The target is a DUF1871 family protein from Bacillaceae.

Target sequence: MKRLALPIVTKHINQWDPEYLLELGAPDDEYEYEIKQIVKAVLESKDEIEVAEAIQDTFRRAFDREYDYEECHTIAAKIWKELYE

Starting minibinder sequence: QTVNEIVQELVAEALANGEDAKSPAVRERVKALFRERMAAAGLLDGYSEAELQFKVDTAFKQHERRKERELRELLQ

Backbone model:
């Protein structure tokens, strides 16, 4: 299960690209630090709400700005569904 | 050469010359060069000044994050 979480989280975070870094041309591993934190949170969370909060918190800490909860929840729901449903 | 490649190249060049990524003066000069290169390439139409500013700021952010990652790897 842990091996599957990394590629699933990577895909959805990179597709989301909320800082436009990948669009600008950054390599595919640009968000790997944030992704690793989110993978840990996904494996420890009870539901997608906790994952959404973890995404929100991880990115707030990394980029020092607020992220919309509904936007983070949309990403969290995709990750949760692909990993656990 | 794409818009994003132009801004990336200009930011990388400024940083390679030792310029301060956080300096407003550096960012304004890079933005002026970006606008000039965009115009020369016929790509400037359709981009607001805010979009040019955003791309410059984003490119500097990427390079700062790259430098931090490299430092973490060296300290391991």
């Amino acid at each position: 299960m842990k091996r599957l979480a990394l590629p699933i989280v990577t895909k959805h975070i990179n597709q989301w690209d909320p800082e436009y870094l990948l669009e600008l041309g950054a390599p595919d591993d640009e968000y790997e630090y944030e992704i690793k934190q989110i993978v840990k949170a996904v494996l420890e969370s009870k539901d997608e709400i906790e994952v959404a909060e973890a995404i929100q918190d991880t990115f707030r800490r990394a980029f020092d700005r607020e992220y919309d909860y509904e936007e983070c929840h949309t990403i969290a729901a995709k990750i949760w569904k692909e990993l656990y449903e | 050469q794409t818009v994003n490649e132009i801004v990336q190249e200009l930011v990388a060049e400024a940083l390679a010359n030792g310029e301060d990524a956080k300096s407003p003066a550096v960012r304004e000069r890079v933005k002026a060069l970006f606008r000039e290169r965009m115009a020369a390439a016929g790509l400037l139409d359709g981009y607001s000044e805010a979009e040019l500013q955003f791309k410059v700021d984003t490119a500097f952010k990427q390079h700062e994050r790259r430098k931090e990652r490299e430092l973490r790897e060296l300290l391991q």

All structures and binding effects described here are computed estimates, which only experiments could confirm.

The first mutant of the binder is Asn4Gln + Phe60Leu + Gln62Met + Arg66Gln. In helix 1, Asn4 hydrogen-bonds to the backbone of target Glu23 and touches target Leu24. In helix 3, Phe60 has no stable partner, Gln62 rests against target Leu21 and Ala26, and Arg66 lies against target Pro27. The combination is predicted to be harmless but no improvement, so the starting design remains the running best. Met62 adds a contact with target Leu24, while Gln4 loses the hydrogen bond and Gln66 leaves the proline. Binder Gln8 also loses touch with target Leu24, and binder Arg69 its salt bridge to target Asp29. Gains and losses may cancel.

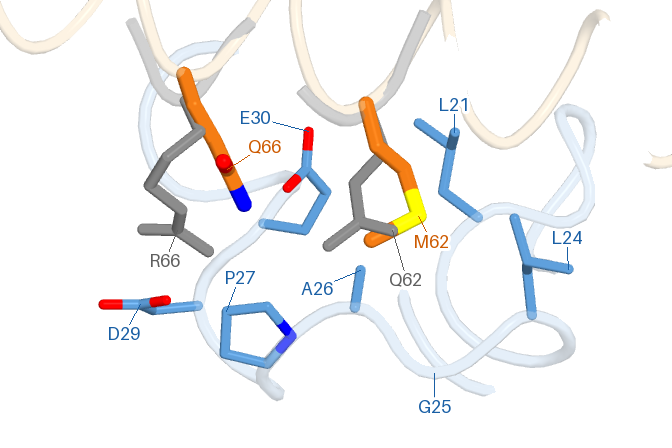
Gln62Met and Arg66Gln near target Leu21, Leu24, Ala26 and Pro27, with old side chains in gray, new ones in orange and target residues in blue. Dashes in these pictures mark polar contacts in a single prediction; some don't hold up in repeat predictions, and the text doesn't count them.

Lys61Ile changes a helix 3 lysine that forms a salt bridge with target Glu19 and lies against target Leu21 and Phe63. The mutant comes out far behind in the prediction and is dropped. The model finds no reliable placement for it. Isoleucine cannot pair with a carboxylate, and this version of the binder may depend on that pairing.

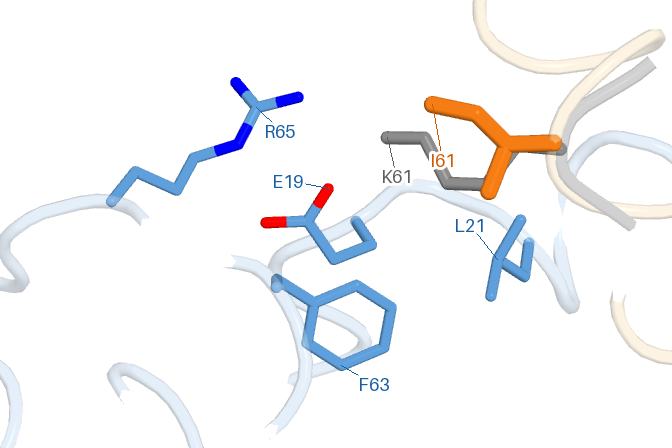
Lys61Ile beside target Glu19, Leu21 and Phe63.

Phe54Glu + Lys61Arg + Arg69Met + Arg72Thr alters helix 3 along its length. Phe54 touches target Tyr20, Lys61 pairs with target Glu19, and Arg72 has no lasting contact. Arg69 forms salt bridges with target Asp29 and Glu30 and hydrogen-bonds to the Asp29 backbone. This mutant underperforms badly in silico, with no dependable bound structure, and is discarded. Making the binder more negative plausibly suits this acidic surface poorly, though no one edit can be blamed.

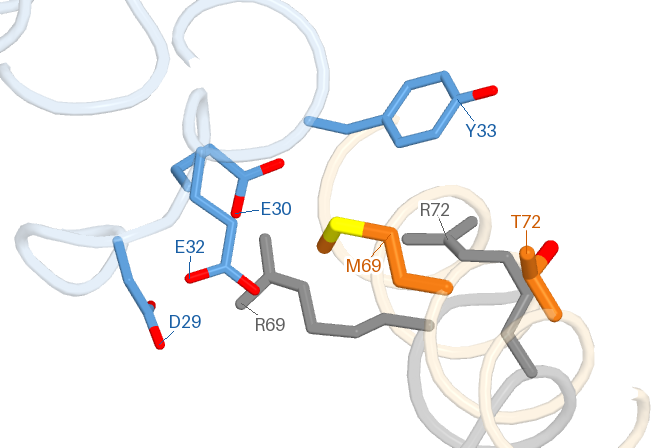
Arg69Met and Arg72Thr, overlaid on the earlier design's pose, near target Asp29, Glu30, Glu32 and Tyr33.

Asn4Gln is next tried alone, lengthening the side chain that meets target Glu23 and Leu24. The mutant is much less likely to bind, by the model, and is not kept. Its docking is uncertain. An extra methylene may carry the amide past its backbone partner, a loss that the other edits in the first mutant perhaps offset.

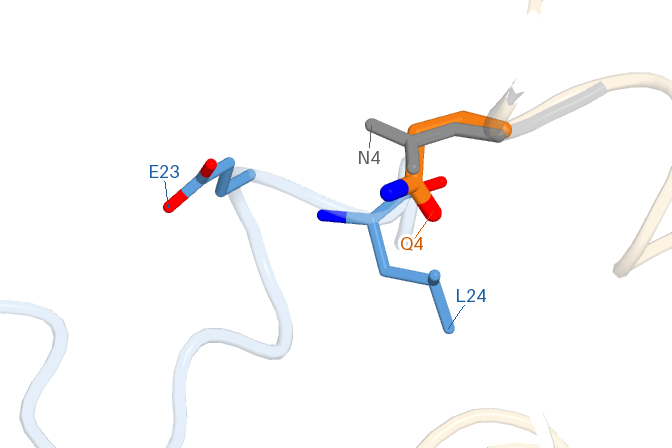
Asn4Gln, overlaid on the earlier design's pose, beside target Glu23 and Leu24.

Arg69Phe puts an aromatic ring in place of the arginine that pairs with target Asp29 and Glu30. The edit is predicted to be very harmful, and the starting design stands. No trustworthy complex emerges, probably because a nonpolar ring offers these carboxylates neither charge nor hydrogen bonds.

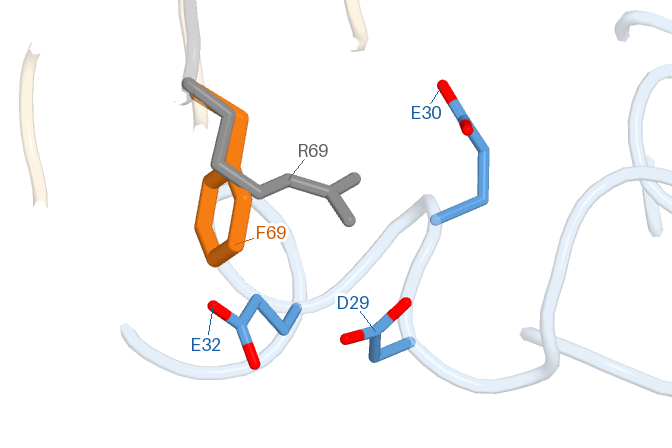
Arg69Phe, overlaid on the earlier design's pose, near target Asp29, Glu30 and Glu32.

Phe54Gln replaces the ring that lies against target Tyr20 with a polar amide. This mutant comes out ahead in the prediction and becomes the running best. Gln54 still touches the tyrosine, and binder Asn4 gains a hydrogen bond to the backbone of target Leu24. The contact evidently needs no aromatic ring, and the more flexible glutamine may let the binder settle more closely.

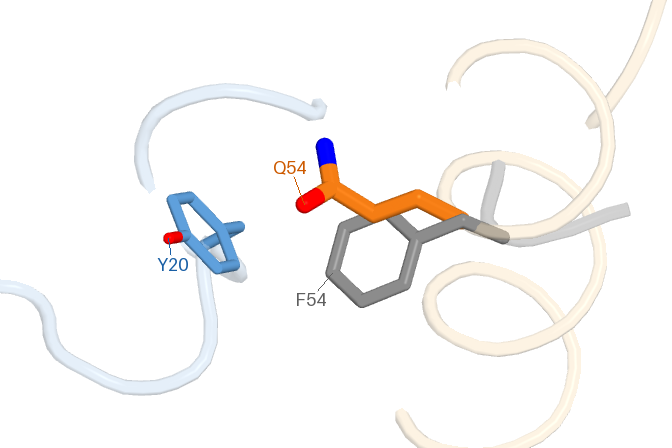
Phe54Gln beside target Tyr20.

Thr58Phe enlarges a helix 3 residue that now nestles against target Leu21 and Leu24. The mutant is predicted to bind far more weakly than the running best and is set aside. The model cannot position it with confidence. Although leucines welcome nonpolar neighbors, there is probably too little room here for a phenyl ring.

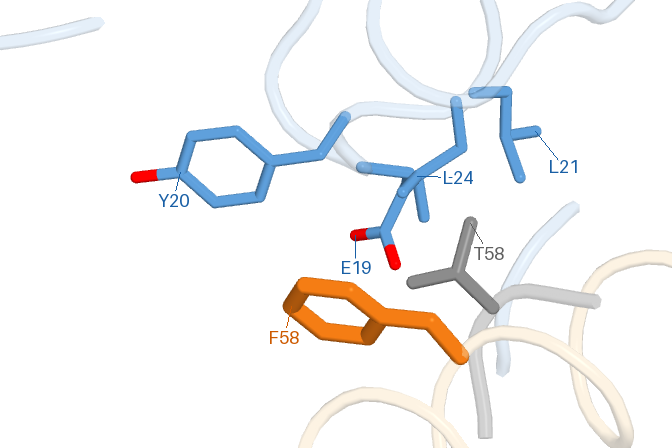
Thr58Phe among target Glu19, Tyr20, Leu21 and Leu24.

Gln62Met, now on its own, changes the residue touching target Leu21 and Ala26. It outperforms the running best in silico and is carried forward with Gln54. Methionine keeps those contacts and reaches target Leu24, whose backbone now hydrogen-bonds to binder Gln8 instead of Asn4. A flexible, nonpolar side chain likely matches this hydrophobic patch better than an amide does.

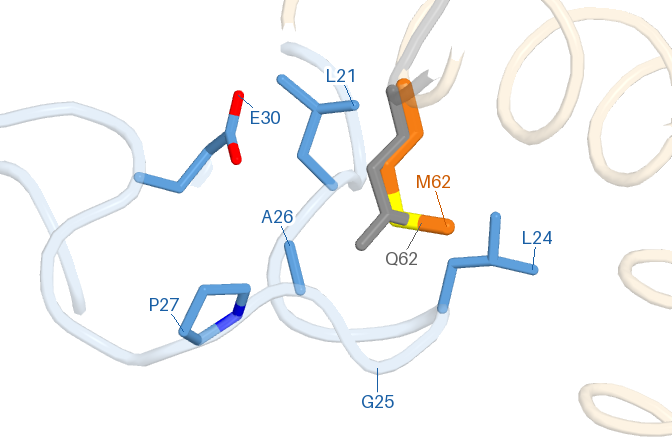
Gln62Met near target Leu21, Leu24, Ala26 and Pro27.

Asn4Asp + Gln8Asn + Ala59His + Met62Phe changes residues surrounding target Leu24. Asn4 and Gln8 touch it and hydrogen-bond to the target backbone, Ala59 in helix 3 grazes it, and Met62 covers it along with target Leu21 and Ala26. By the model, this mutant is far less likely to bind, and it is dropped. No convincing pose is found. Aspartate lacks asparagine's side-chain hydrogen-bond donor, Asn8 has a shorter reach, and histidine may crowd the leucine, but these effects cannot be separated from that of Phe62.

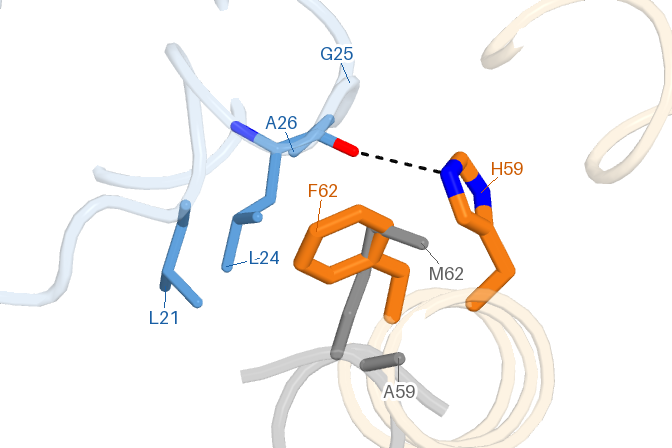
Met62Phe and Ala59His near target Leu21, Leu24, Gly25 and Ala26.

Arg65Glu reverses a charge in helix 3. Arg65 forms salt bridges with target Glu30 and Glu34, hydrogen-bonds to the Glu30 backbone and leans against target Phe63. The mutant falls far behind in the prediction, leaving the running best unchanged. The binder adopts a different pose, in which Glu65 has no stable partner. Repulsion from the target's glutamates is the likely cause.

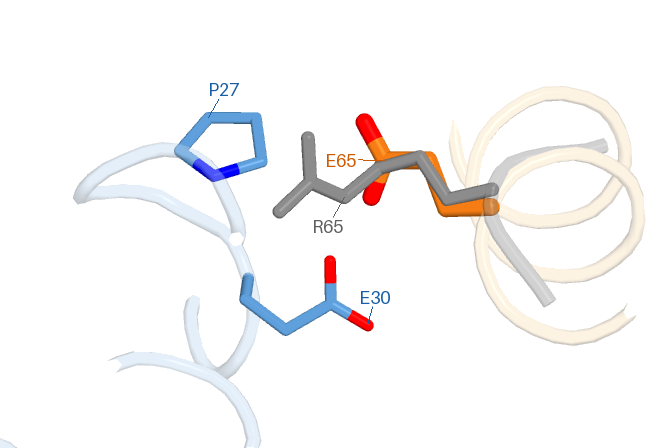
Arg65Glu near target Pro27 and Glu30, with the old binder overlaid on the new pose.

Arg65Tyr offers the same site, by target Glu30, Glu34 and Phe63, a neutral aromatic side chain. It underperforms in silico and is not adopted. The binder shifts and Tyr65 makes no lasting contact. Binder Gln54 slips off target Tyr20, and binder Lys61 off target Leu21 and Phe63. These wider losses suggest that the arginine holds the whole helix in register.

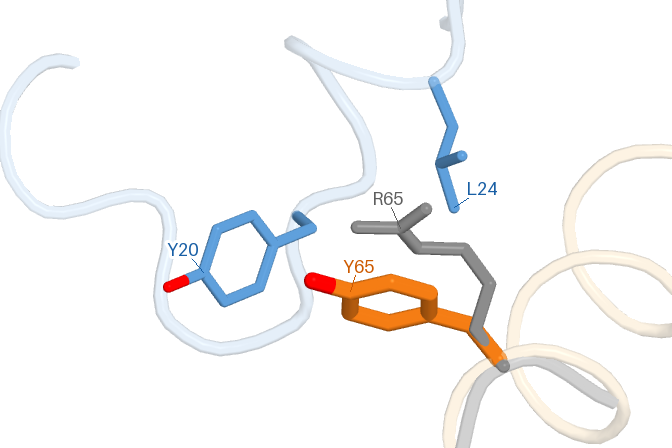
Arg65Tyr with target Tyr20 and Leu24, the old binder overlaid on the new pose.

Val7Glu + Gln8Glu + Ala59Asp + Arg65Val involves both contacting helices. Val7 and Ala59 only brush target Leu24, Gln8 touches it and bonds to its backbone, and Arg65 pairs with target Glu30 and Glu34. The combination is predicted to be very harmful and is discarded. It has no well-defined binding mode. Losing the arginine could be enough, and carboxylates around a leucine on an acidic surface probably add to the cost.

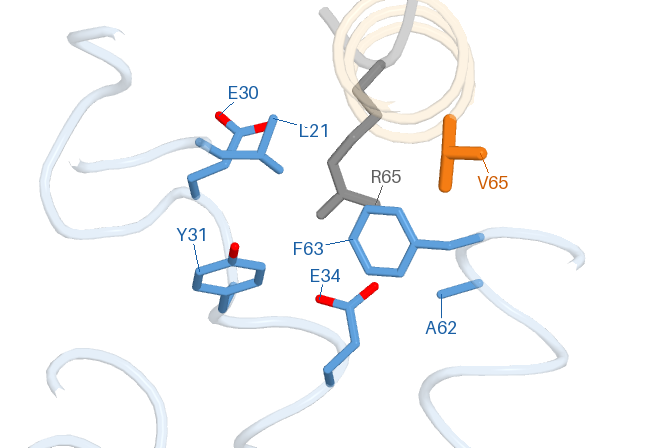
Arg65Val near target Glu30, Tyr31, Glu34 and Phe63.

Lys61Ile returns, this time in a binder carrying Gln54 and Met62. The lysine still pairs with target Glu19 and touches target Leu21 and Phe63. The mutant is predicted to bind more tightly and becomes the running best. Ile61 sits against target Phe63, and although the salt bridge is gone, binder Thr58 gains a hydrogen bond to the backbone of target Glu19. The intervening edits may have secured the binder enough to trade a charge pair for nonpolar contact. An edit's effect can thus reverse with its background.

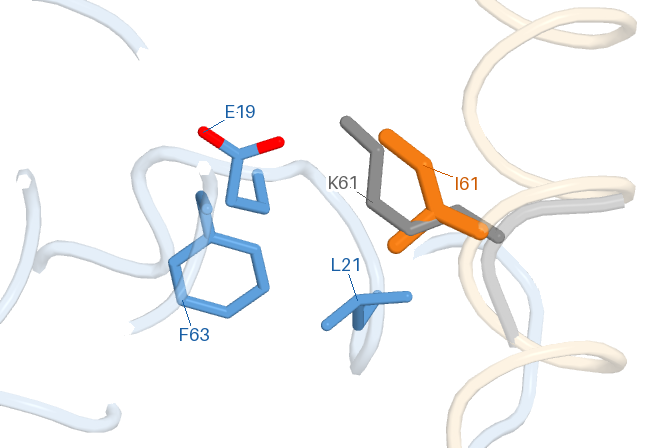
Lys61Ile beside target Glu19, Leu21 and Phe63.

Ala59Thr adds a branched side chain where alanine only skims target Leu24. This mutant comes out far behind in the prediction, so alanine stays. Thr59 makes fuller contact with the leucine and binder Asn4 regains its bond to that residue's backbone, while binder Gln8 no longer rests against it. These contacts do not explain so large a drop, though threonine's weaker preference for helices could contribute.

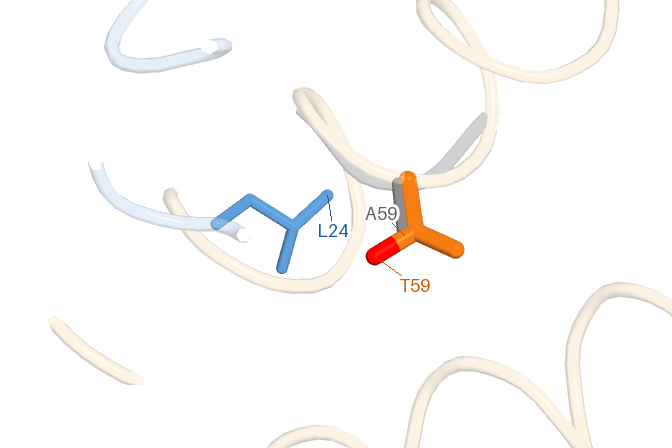
Ala59Thr beside target Leu24.

Arg65Lys keeps the positive charge facing target Glu30 and Glu34 but changes the group that carries it. The mutant is predicted to bind much more weakly and is not kept. The model gives it no secure placement. Charge alone seems insufficient: arginine's longer reach and flat guanidinium group, with its several donors, probably let it engage the glutamates and the backbone together.

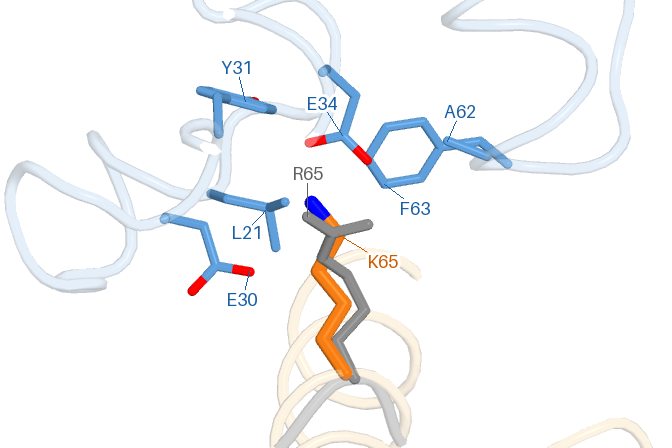
Arg65Lys, overlaid on the earlier design's pose, near target Glu30, Glu34 and Phe63.

Glu51Asp + Thr58Ala + Met62Tyr + His63Gly lies entirely in helix 3. Glu51 and His63 have no steady partners. Thr58 bonds to the backbone of target Glu19 and touches target Tyr20, Leu21 and Leu24, while Met62 covers target Leu21, Leu24 and Ala26. The mutant outperforms the running best in silico and replaces it. Tyr62 gives up target Leu21 but spans target Leu24, Ala26, Pro27 and Glu30. Ala58 retains only target Tyr20, and Asp51 and Gly63 stay out of contact. Binder Ala59 now settles against target Leu24, and Asn4 bonds to that leucine's backbone. A smaller residue at 58 may let the helix approach while the tyrosine covers more of the loop, but no edit can be credited individually.

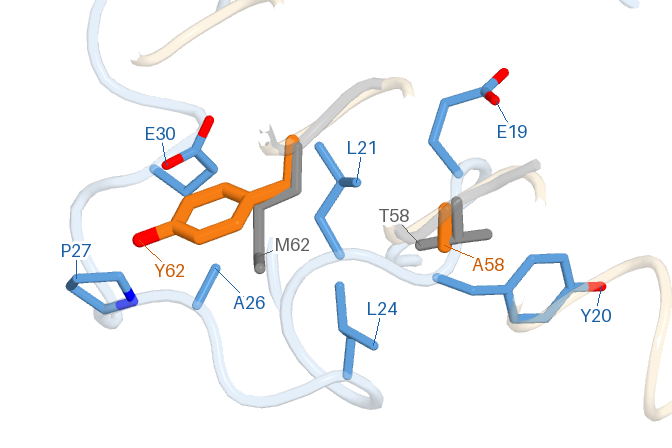
Met62Tyr and Thr58Ala near target Tyr20, Leu21, Leu24, Ala26, Pro27 and Glu30.

This mutant is the best overall. It carries Glu51Asp + Phe54Gln + Thr58Ala + Lys61Ile + Gln62Tyr + His63Gly, has a confidently modelled interface, and comes out far ahead of the starting design in the prediction.

Final sequence: QTVNEIVQELVAEALANGEDAKSPAVRERVKALFRERMAAAGLLDGYSEADLQQKVDAAFIYGERRKERELRELLQ

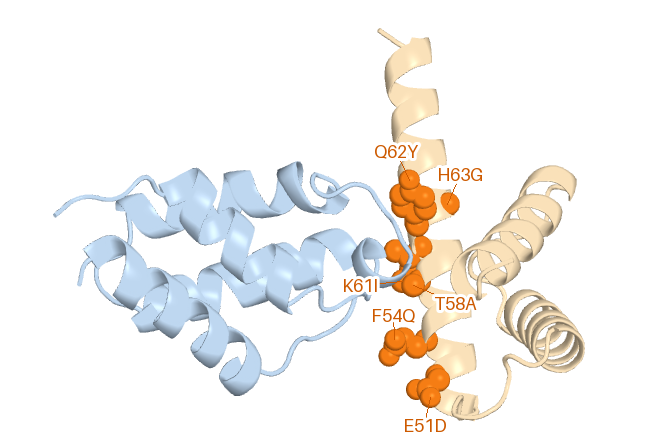
The whole final complex, with the target in pale blue, the binder in pale orange and side chains that differ from the start as orange spheres.

The predictions favor a binder that covers the target's hydrophobic patch around Leu21, Leu24 and Phe63 while presenting arginines to the neighboring acidic residues. Binder position 65 needs arginine for target Glu30 and Glu34, since even lysine fares poorly. Position 69 also favors arginine, paired with target Glu30. In helix 1, Asn4 supplies hydrogen bonds to the backbone of target Glu23 and Leu24, and Gln8 flanks the leucine.

Along binder helix 3, the model prefers glutamine to phenylalanine at 54, against target Tyr20, and small residues at 58 and 59. Position 62 suits a large, mostly nonpolar side chain, either methionine or, alongside its companion edits, tyrosine. Isoleucine at 61 serves against target Leu21 and Phe63, but helped only once positions 54 and 62 had changed. The predictions argue against added bulk at 58 or 59, lengthening Asn4, removing either of the two arginines, and bringing negative charge toward this acidic face.